Interviewer: The target is a bacterial SCP2 domain-containing protein, possibly just one domain of it, and the binder is a nanobody.

Target sequence: MKFSFLLYALKIKIQKAAKKSAEFKEHLKEKNFTLVIKTADGKRGRFFTFLNGDVISKKGDDTNANVSLIWKDADSAFKIMASGNNEETMKALQNGILKLEGDAQLALWFTGTIKMMMKA

Starting nanobody: QVQLQESGGGLVQPGGSLRLSCAASGSISSILLMGWYRQAPGKQREPVAISDDRGRAIYAEPVKGRFTISRDNAQNKVYLQMNSLKPEDTAVYYCWLLFFDSNRASWGQGTQVTVSS

Modelled complex:
Amino acid sequence: MKFSFLLYALKIKIQKAAKKSAEFKEHLKEKNFTLVIKTADGKRGRFFTFLNGDVISKKGDDTNANVSLIWKDADSAFKIMASGNNEETMKALQNGILKLEGDAQLALWFTGTIKMMMKA
Amino acid sequence: QVQLQESGGGLVQPGGSLRLSCAASGSISSILLMGWYRQAPGKQREPVAISDDRGRAIYAEPVKGRFTISRDNAQNKVYLQMNSLKPEDTAVYYCWLLFFDSNRASWGQGTQVTVSS
Repeated sequence: MKFSFLLYALKIKIQKAAKKSAEFKEHLKEKNFTLVIKTADGKRGRFFTFLNGDVISKKGDDTNANVSLIWKDADSAFKIMASGNNEETMKALQNGILKLEGDAQLALWFTGTIKMMMKA
Repeated sequence: QVQLQESGGGLVQPGGSLRLSCAASGSISSILLMGWYRQAPGKQREPVAISDDRGRAIYAEPVKGRFTISRDNAQNKVYLQMNSLKPEDTAVYYCWLLFFDSNRASWGQGTQVTVSS
């Protein structure tokens, strides 16, 4: 529940930032792709499709997404994502709590997008 | 359980038009989101057009004004009208649907579109 709400809140924040900042909206136009953030057991997740400066996002999975961020479980995902701590995220990748499948450059773009959004 | 089948692809000259169709079989729940993706040779699959259940549509910039996504609720079909086609539109086009009762998007098998003189 906390993990799913955090992903929903992330969607809302991205959408609001795109409405408030022309610079952020132009940044979103740089990439058209789908990213999934989900748990390994497949019970929880949300996809984010970035298209022409907009983001479309719903609860669920997309097995053909360009990049997937797969968390071992929802509790670990919530604690680390809510912390906003890049070191904890990197540790999670190194120890297998977080797995990245697909295009790593798009994942880096997404991380940078979140940083930009948090400054706005 | 839901299977999607695209049709309407083919070879067309620059400036021409094609209408892609996507038929869903199996589950008959309402479509929450519908979209079309394409994959050009040597490139990753990317979204081209997505529309929600209220009819609002978003298009990739290179196709905006030339492509139109639409649906026929009576036949449970989704369409992509592609006008003023260019060689750079050459790709395999995939139908993508999310149904209200599903927690996973469904993908079609793809249909080839080739724009060449």

Where do they meet?

Designer: Mostly on the target's strands and neighbouring loops, where Phe47, Leu51 and Ile56 lie among charged residues such as Asp54, Lys58 and Asp62. The nanobody uses its framework as well as its CDR loops, and its numbering is sequential along the chain. Every structure and outcome here is a model's prediction, not a measurement.

Interviewer: The starting nanobody is our working design. In the first step, CDR3 gets glycine in place of Asn103 and glutamate in place of Arg104. Is that an upgrade?

Designer: No, a large predicted downgrade. Originally, Asn103 makes a backbone hydrogen bond with the target's Asp61, and Arg104 rests against the target's Thr63. The mutant cannot be placed reliably, so its contacts offer no explanation. Extra flexibility, or negative charge near an acidic loop, might be responsible.

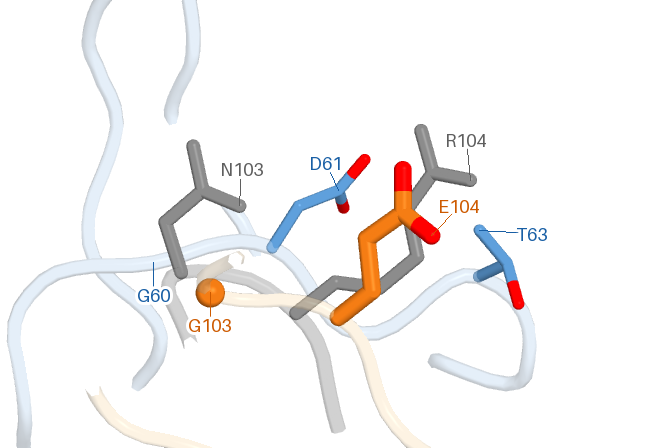
Glycine in place of Asn103 and glutamate in place of Arg104, with old side chains gray, new ones orange and the target's Gly60, Asp61 and Thr63 blue. In every panel, a dashed line is a polar contact in that particular model; the text counts only contacts that most of the models share.

Interviewer: Tyrosine in place of Leu33, in CDR1, would impair recognition of the target. True?

Designer: Not true; predicted recognition stays steady. Leucine touches the target's Phe47, Ile56 and Lys58, and tyrosine only Ile56. A new hydrogen bond from the binder's Ser102 backbone to Lys58 may compensate. Leucine stays.

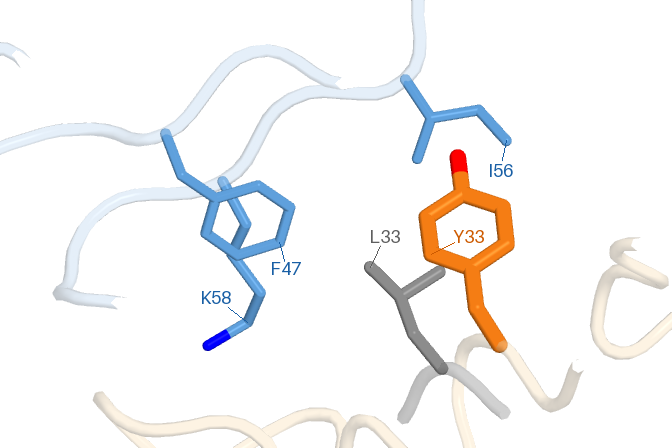
Tyrosine in place of Leu33, with the target's Phe47, Ile56 and Lys58.

Interviewer: Could you check whether valine in place of Leu33 gives the target a stronger partner?

Designer: Yes, a stronger one in the prediction. Valine touches only the target's Lys58, but salt bridges appear in CDR2: Asp53 to that lysine, and Arg56 to the target's Asp54. The shorter side chain perhaps lets those charges approach. Valine joins the working design.

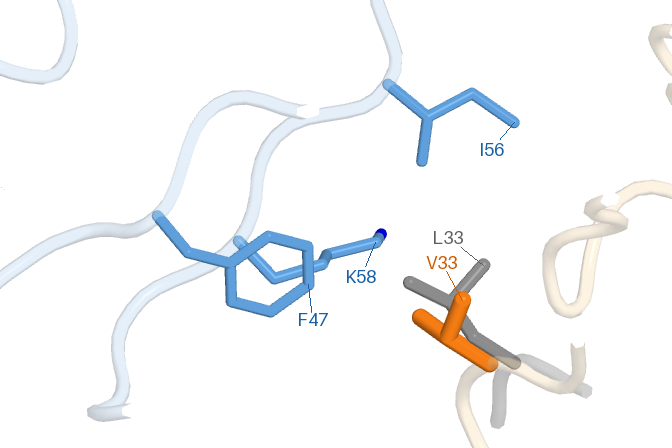
Valine in place of Leu33, with the target's Phe47, Ile56 and Lys58.

Interviewer: With methionine in place of Asp53 and aspartate in place of Asn103, is it a worse binder?

Designer: Yes, it is predicted to bind far worse. Uncharged methionine gives up the salt bridge to the target's Lys58, and the binder's Val33 loses that lysine too. Position 103 keeps its backbone bond but brings negative charge near the target's Asp61. Either mutation could be costly.

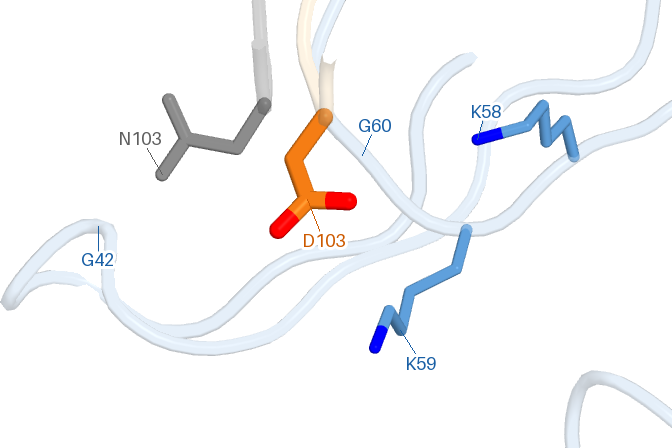
Aspartate in place of Asn103, with the target's Gly42, Lys58, Lys59 and Gly60.

Interviewer: Is isoleucine in place of Leu32, in CDR1, an upgrade?

Designer: No, more of a sidegrade in the model. Leucine lies against the target's Lys58, whereas isoleucine only grazes it, suggesting that this contact matters little. Leucine remains.

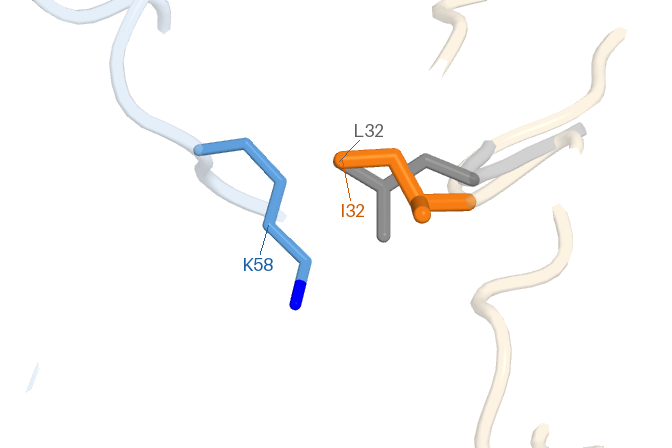
Isoleucine in place of Leu32, with the target's Lys58.

Interviewer: Glutamate in place of Arg54 in CDR2, with tyrosine in place of Leu98 in CDR3, would impair recognition. True?

Designer: Not true; recognition is expected to improve. Tyrosine preserves leucine's packing against the target's Phe47 and Lys58 and adds a hydrogen bond to the target's Lys59 backbone. Neither residue at the binder's position 54 makes lasting contact. Tyrosine offers the more visible explanation, but this step cannot separate the mutations. Both carry forward.

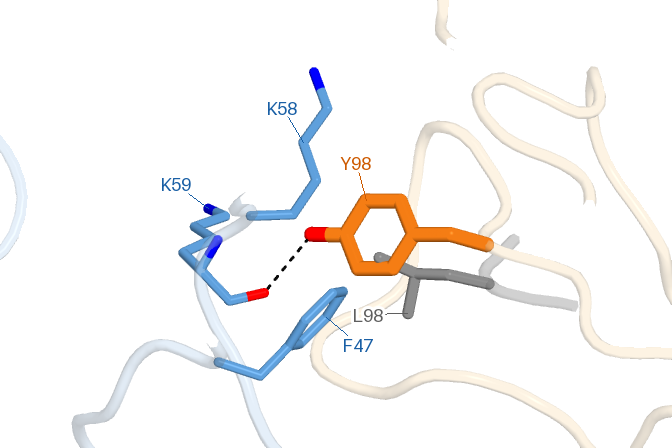
Tyrosine in place of Leu98, with the target's Phe47, Lys58 and Lys59.

Interviewer: Does leucine in place of Trp96, in CDR3, give the target a stronger partner?

Designer: No, a much weaker one, as modelled. Tryptophan sits against the target's Phe47 and donates a hydrogen bond to its Asp62. Leucine, shorter and without a side-chain donor, loses Phe47 and merely brushes Asp62, which probably explains the drop.

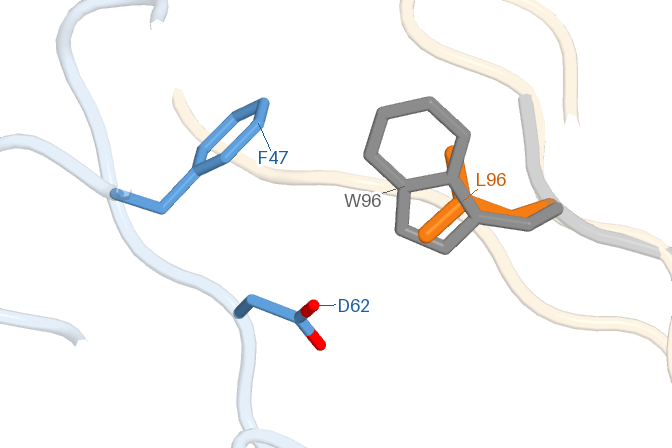
Leucine in place of Trp96, with the target's Phe47 and Asp62.

Interviewer: Is the binder worse with phenylalanine in place of Tyr59, in CDR2?

Designer: No, predicted binding is about the same. This position bonds to the target's Asn52 through its backbone, which works with either ring, so the hydroxyl seems dispensable. The working design keeps tyrosine.

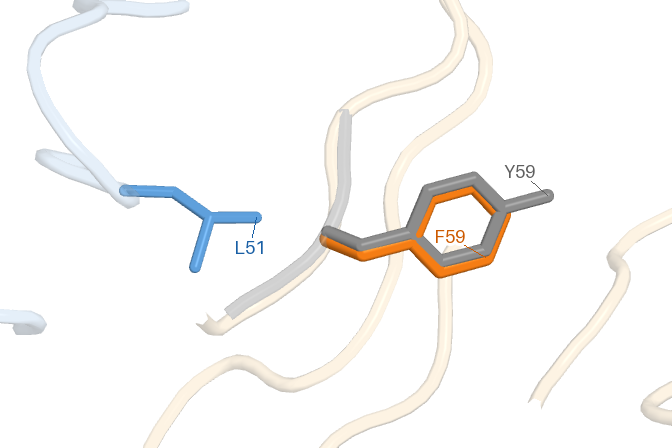
Phenylalanine in place of Tyr59, with the target's Leu51.

Interviewer: Take arginine in place of Ile58, in CDR2, and lysine in place of Trp96. Is that an upgrade?

Designer: Yes, a predicted upgrade. Arginine gives up isoleucine's contact with the target's Ile56, but still packs against Leu51 and Asp54 and forms a salt bridge with that aspartate. Lysine keeps the target's Phe47 and trades tryptophan's hydrogen bond to Asp62 for a salt bridge. Both offer a carbon chain for packing and a positive tip for an acid, though their separate shares are unknown. Both enter the working design.

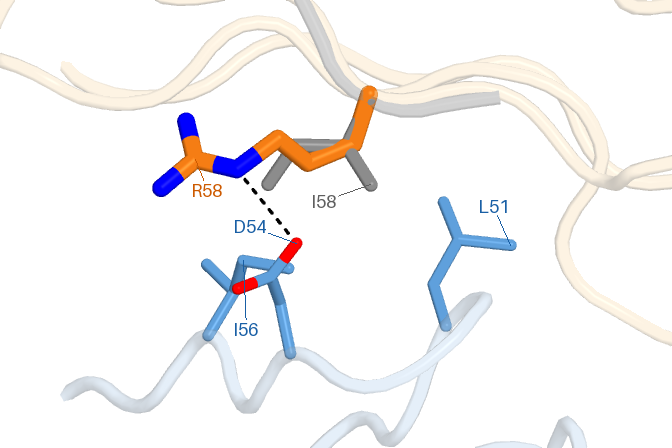
Arginine in place of Ile58, with the target's Leu51, Asp54 and Ile56.

Interviewer: Glycine in place of Lys96, with tryptophan in place of Arg104, would impair recognition. True?

Designer: True, the model has recognition impaired. Glycine loses both the target's Phe47 and the salt bridge to Asp62. Where arginine lay against the target's Asp61, tryptophan bonds to its backbone and reaches Phe47 and Asp62, but the binder's Asn103 loses its own bond to Asp61. Apparently the new contacts do not cover the losses.

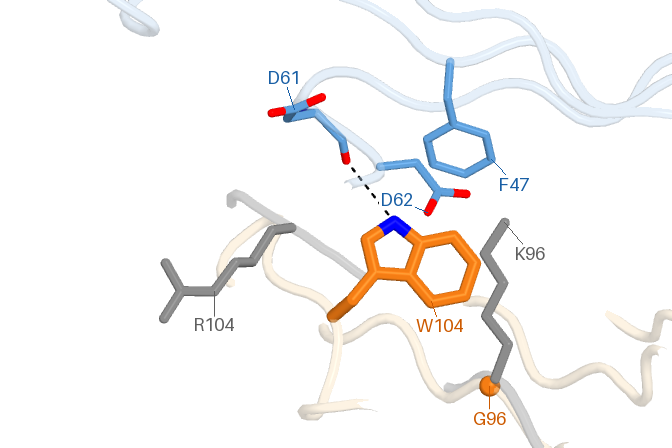
Tryptophan in place of Arg104 and glycine in place of Lys96, with the old binder laid onto the new pose and the target's Phe47, Asp61 and Asp62.

Interviewer: Would methionine in place of Arg58 and aspartate in place of Tyr98 give the target a stronger partner?

Designer: No, a far weaker one by prediction. Methionine packs against the target's Leu51, Asp54 and Ile56 but cannot form a salt bridge. Aspartate still touches the target's Phe47 and Lys58, without tyrosine's bond to Lys59. The binder's Asp53 also loses its salt bridge to Lys58. Packing seems a poor substitute for these polar links.

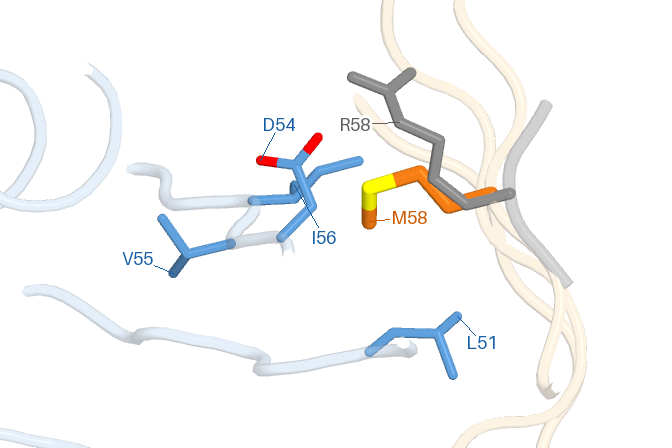
Methionine in place of Arg58, with the target's Leu51, Asp54, Val55 and Ile56.

Interviewer: Is the binder worse with only lysine in place of Tyr98?

Designer: Yes, it is expected to bind worse. Lysine keeps the target's Phe47 but loses the packing against Lys58 and the bond to Lys59. Positive charge plausibly sits badly beside those lysines, and this lone mutation supports tyrosine's value.

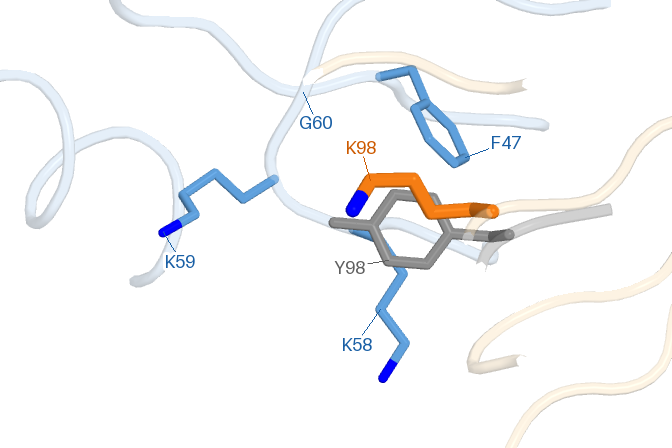
Lysine in place of Tyr98, with the target's Phe47, Lys58, Lys59 and Gly60.

Interviewer: Is glutamine in place of Tyr59 an upgrade?

Designer: No, a predicted sidegrade. The backbone bond to the target's Asn52 persists, so even the aromatic ring appears optional. Tyrosine stays.

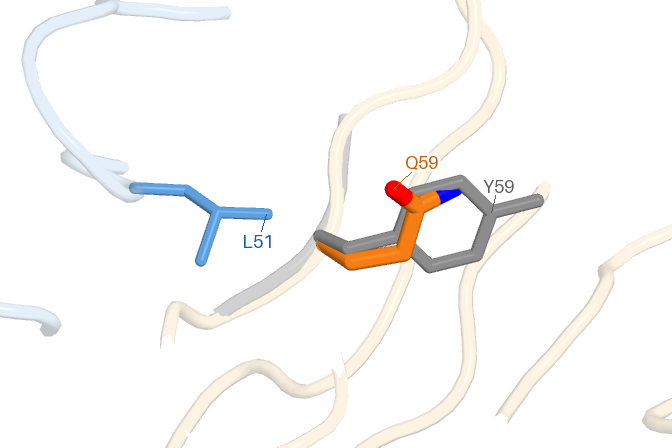
Glutamine in place of Tyr59, with the target's Leu51.

Interviewer: Glycine in place of Tyr59 would impair recognition. True?

Designer: True, computed recognition suffers. The bond to the target's Asn52 survives, so that contact doesn't explain it. Elsewhere, contacts rearrange, with the binder's Ala105 leaving the target's Phe47. Perhaps a side chain here helps steady the backbone.

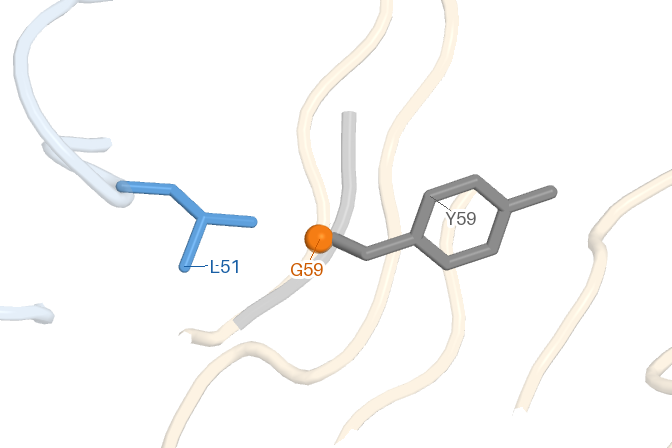
Glycine in place of Tyr59, with the target's Leu51.

Interviewer: Could you check whether phenylalanine in place of Tyr59, with glutamate in place of Tyr98, makes a stronger partner?

Designer: No, the prediction is a much weaker one. Phenylalanine keeps the backbone bond and was tolerated earlier, so suspicion falls on glutamate. It touches the target's Phe47 and Lys58 but lacks the bond to Lys59. As with aspartate there, the binder's Asp53 loses its salt bridge, perhaps because the acids crowd each other near Lys58.

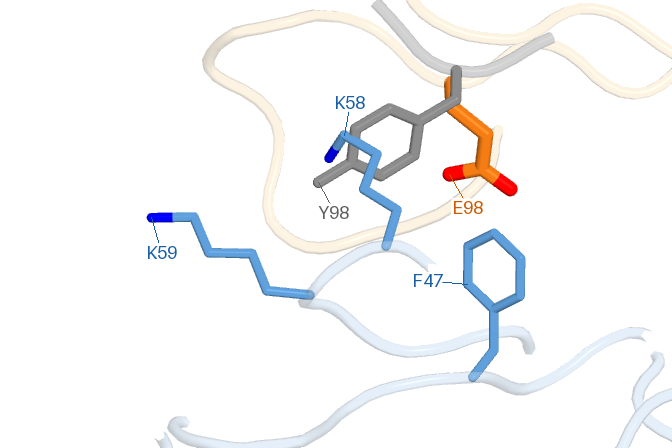
Glutamate in place of Tyr98, with the target's Phe47, Lys58 and Lys59.

Interviewer: Is the binder worse with alanine in place of Arg58 and glutamine in place of Tyr98?

Designer: Yes, modelled binding is far worse. Alanine touches the target's Leu51 and Asp54 without a salt bridge, and glutamine only skims the target's Phe47, Lys59 and Gly60. The nanobody shifts, and its framework Gln44 loses hydrogen bonds to the target's Asn66 and Asp103. Weakening both anchors may let it slide.

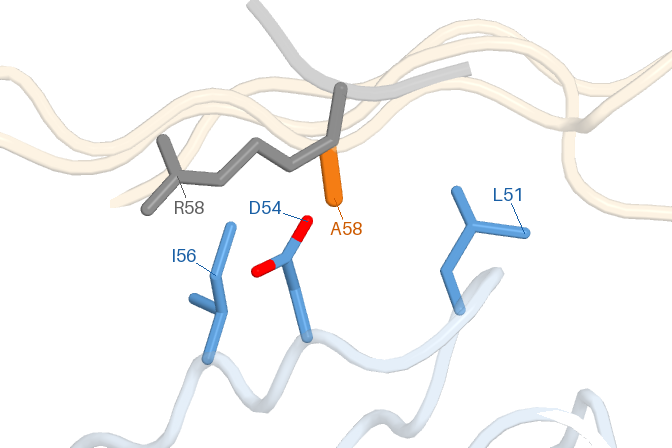
Alanine in place of Arg58, with the target's Leu51, Asp54 and Ile56.

Interviewer: Is asparagine in place of Tyr59, with tryptophan in place of Tyr98, an upgrade?

Designer: No, a large downgrade in the model. Asparagine retains the backbone bond. Tryptophan spreads over the target's Phe47 and Lys58 through Asp61, yet loses the hydrogen bond to Lys59, while the binder's Lys96 and Ala105 come off Phe47. The bigger ring may displace its neighbours, although asparagine could contribute.

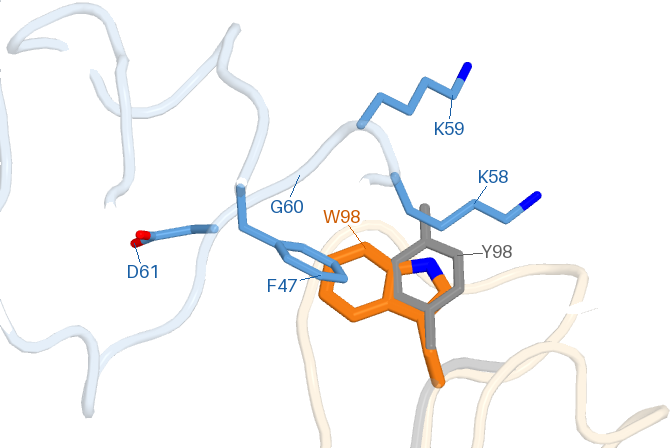
Tryptophan in place of Tyr98, with the target's Phe47, Lys58, Lys59, Gly60 and Asp61.

Interviewer: Tryptophan in place of Ser102, in CDR3, would impair recognition. True?

Designer: True, and severely, according to the prediction. Serine only grazes the target's Lys59, and tryptophan finds no stable contact. So small a change in contacts doesn't account for the result; the bulk might disturb the loop's shape.

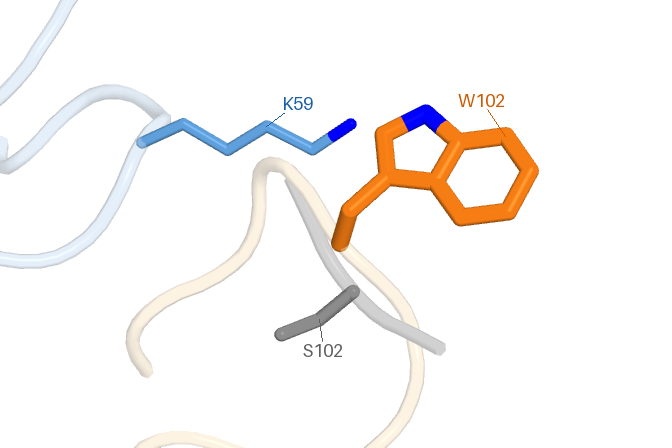
Tryptophan in place of Ser102, with the target's Lys59.

Interviewer: Does tyrosine in place of Ile50, in CDR2, with histidine in place of Tyr98, give the target a stronger partner?

Designer: No, a far weaker predicted partner. Isoleucine nestles against the target's Thr49, Leu51 and Ile56, whereas tyrosine keeps only Ile56. Histidine retains the target's Phe47 and Lys58 but not the bond to Lys59. Either loss could matter.

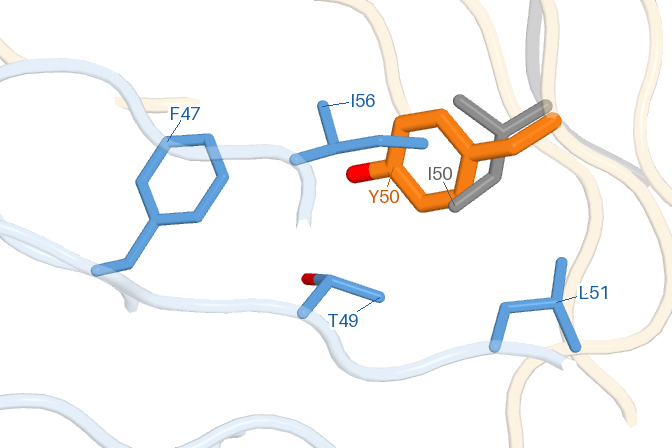
Tyrosine in place of Ile50, with the target's Phe47, Thr49, Leu51 and Ile56.

Interviewer: Which design comes out best overall?

Designer: The working design carrying Val33, Glu54, Arg58, Lys96 and Tyr98. It is predicted to bind far better than the start, with a confidently modelled interface.

Final nanobody: QVQLQESGGGLVQPGGSLRLSCAASGSISSILVMGWYRQAPGKQREPVAISDDEGRARYAEPVKGRFTISRDNAQNKVYLQMNSLKPEDTAVYYCKLYFFDSNRASWGQGTQVTVSS

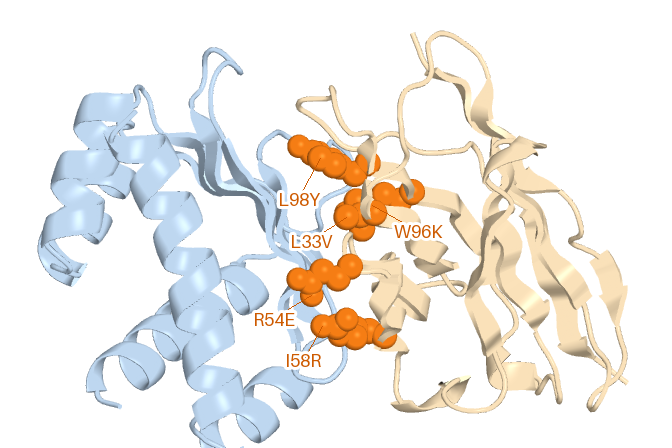
The whole final complex, with the target pale blue, the binder pale orange and side chains that differ from the start as orange spheres.

Interviewer: What does this target want from a binder?

Designer: The predictions favor hydrophobic packing combined with well-placed charges. The binder's Arg58 and Lys96 supply long, positive side chains for the target's Asp54 and Asp62, while the binder's Asp53 pairs with the target's Lys58, apparently helped by a compact Val33. Position 98 does best with tyrosine, which lies against the target's Phe47 and bonds to its Lys59 backbone. Ile50 covers the hydrophobic patch around the target's Leu51 and Ile56.

The binder's framework residues Tyr37, Gln44, Arg45, Pro47, Glu61 and Trp107 also make contacts, though no step tests them. Backbone bonds join the binder's Asn103 and Ala105 to the target's Asp61, and Tyr59 to the target's Asn52.

In the binder, the predictions argue against charge at 98, leucine or glycine at 96, glycine at 59 and tryptophan at 102. Less certainly, because the evidence comes from paired mutations, they discourage acids at 103 or 104, large rings at 50, and giving up the charge at 53 or 58.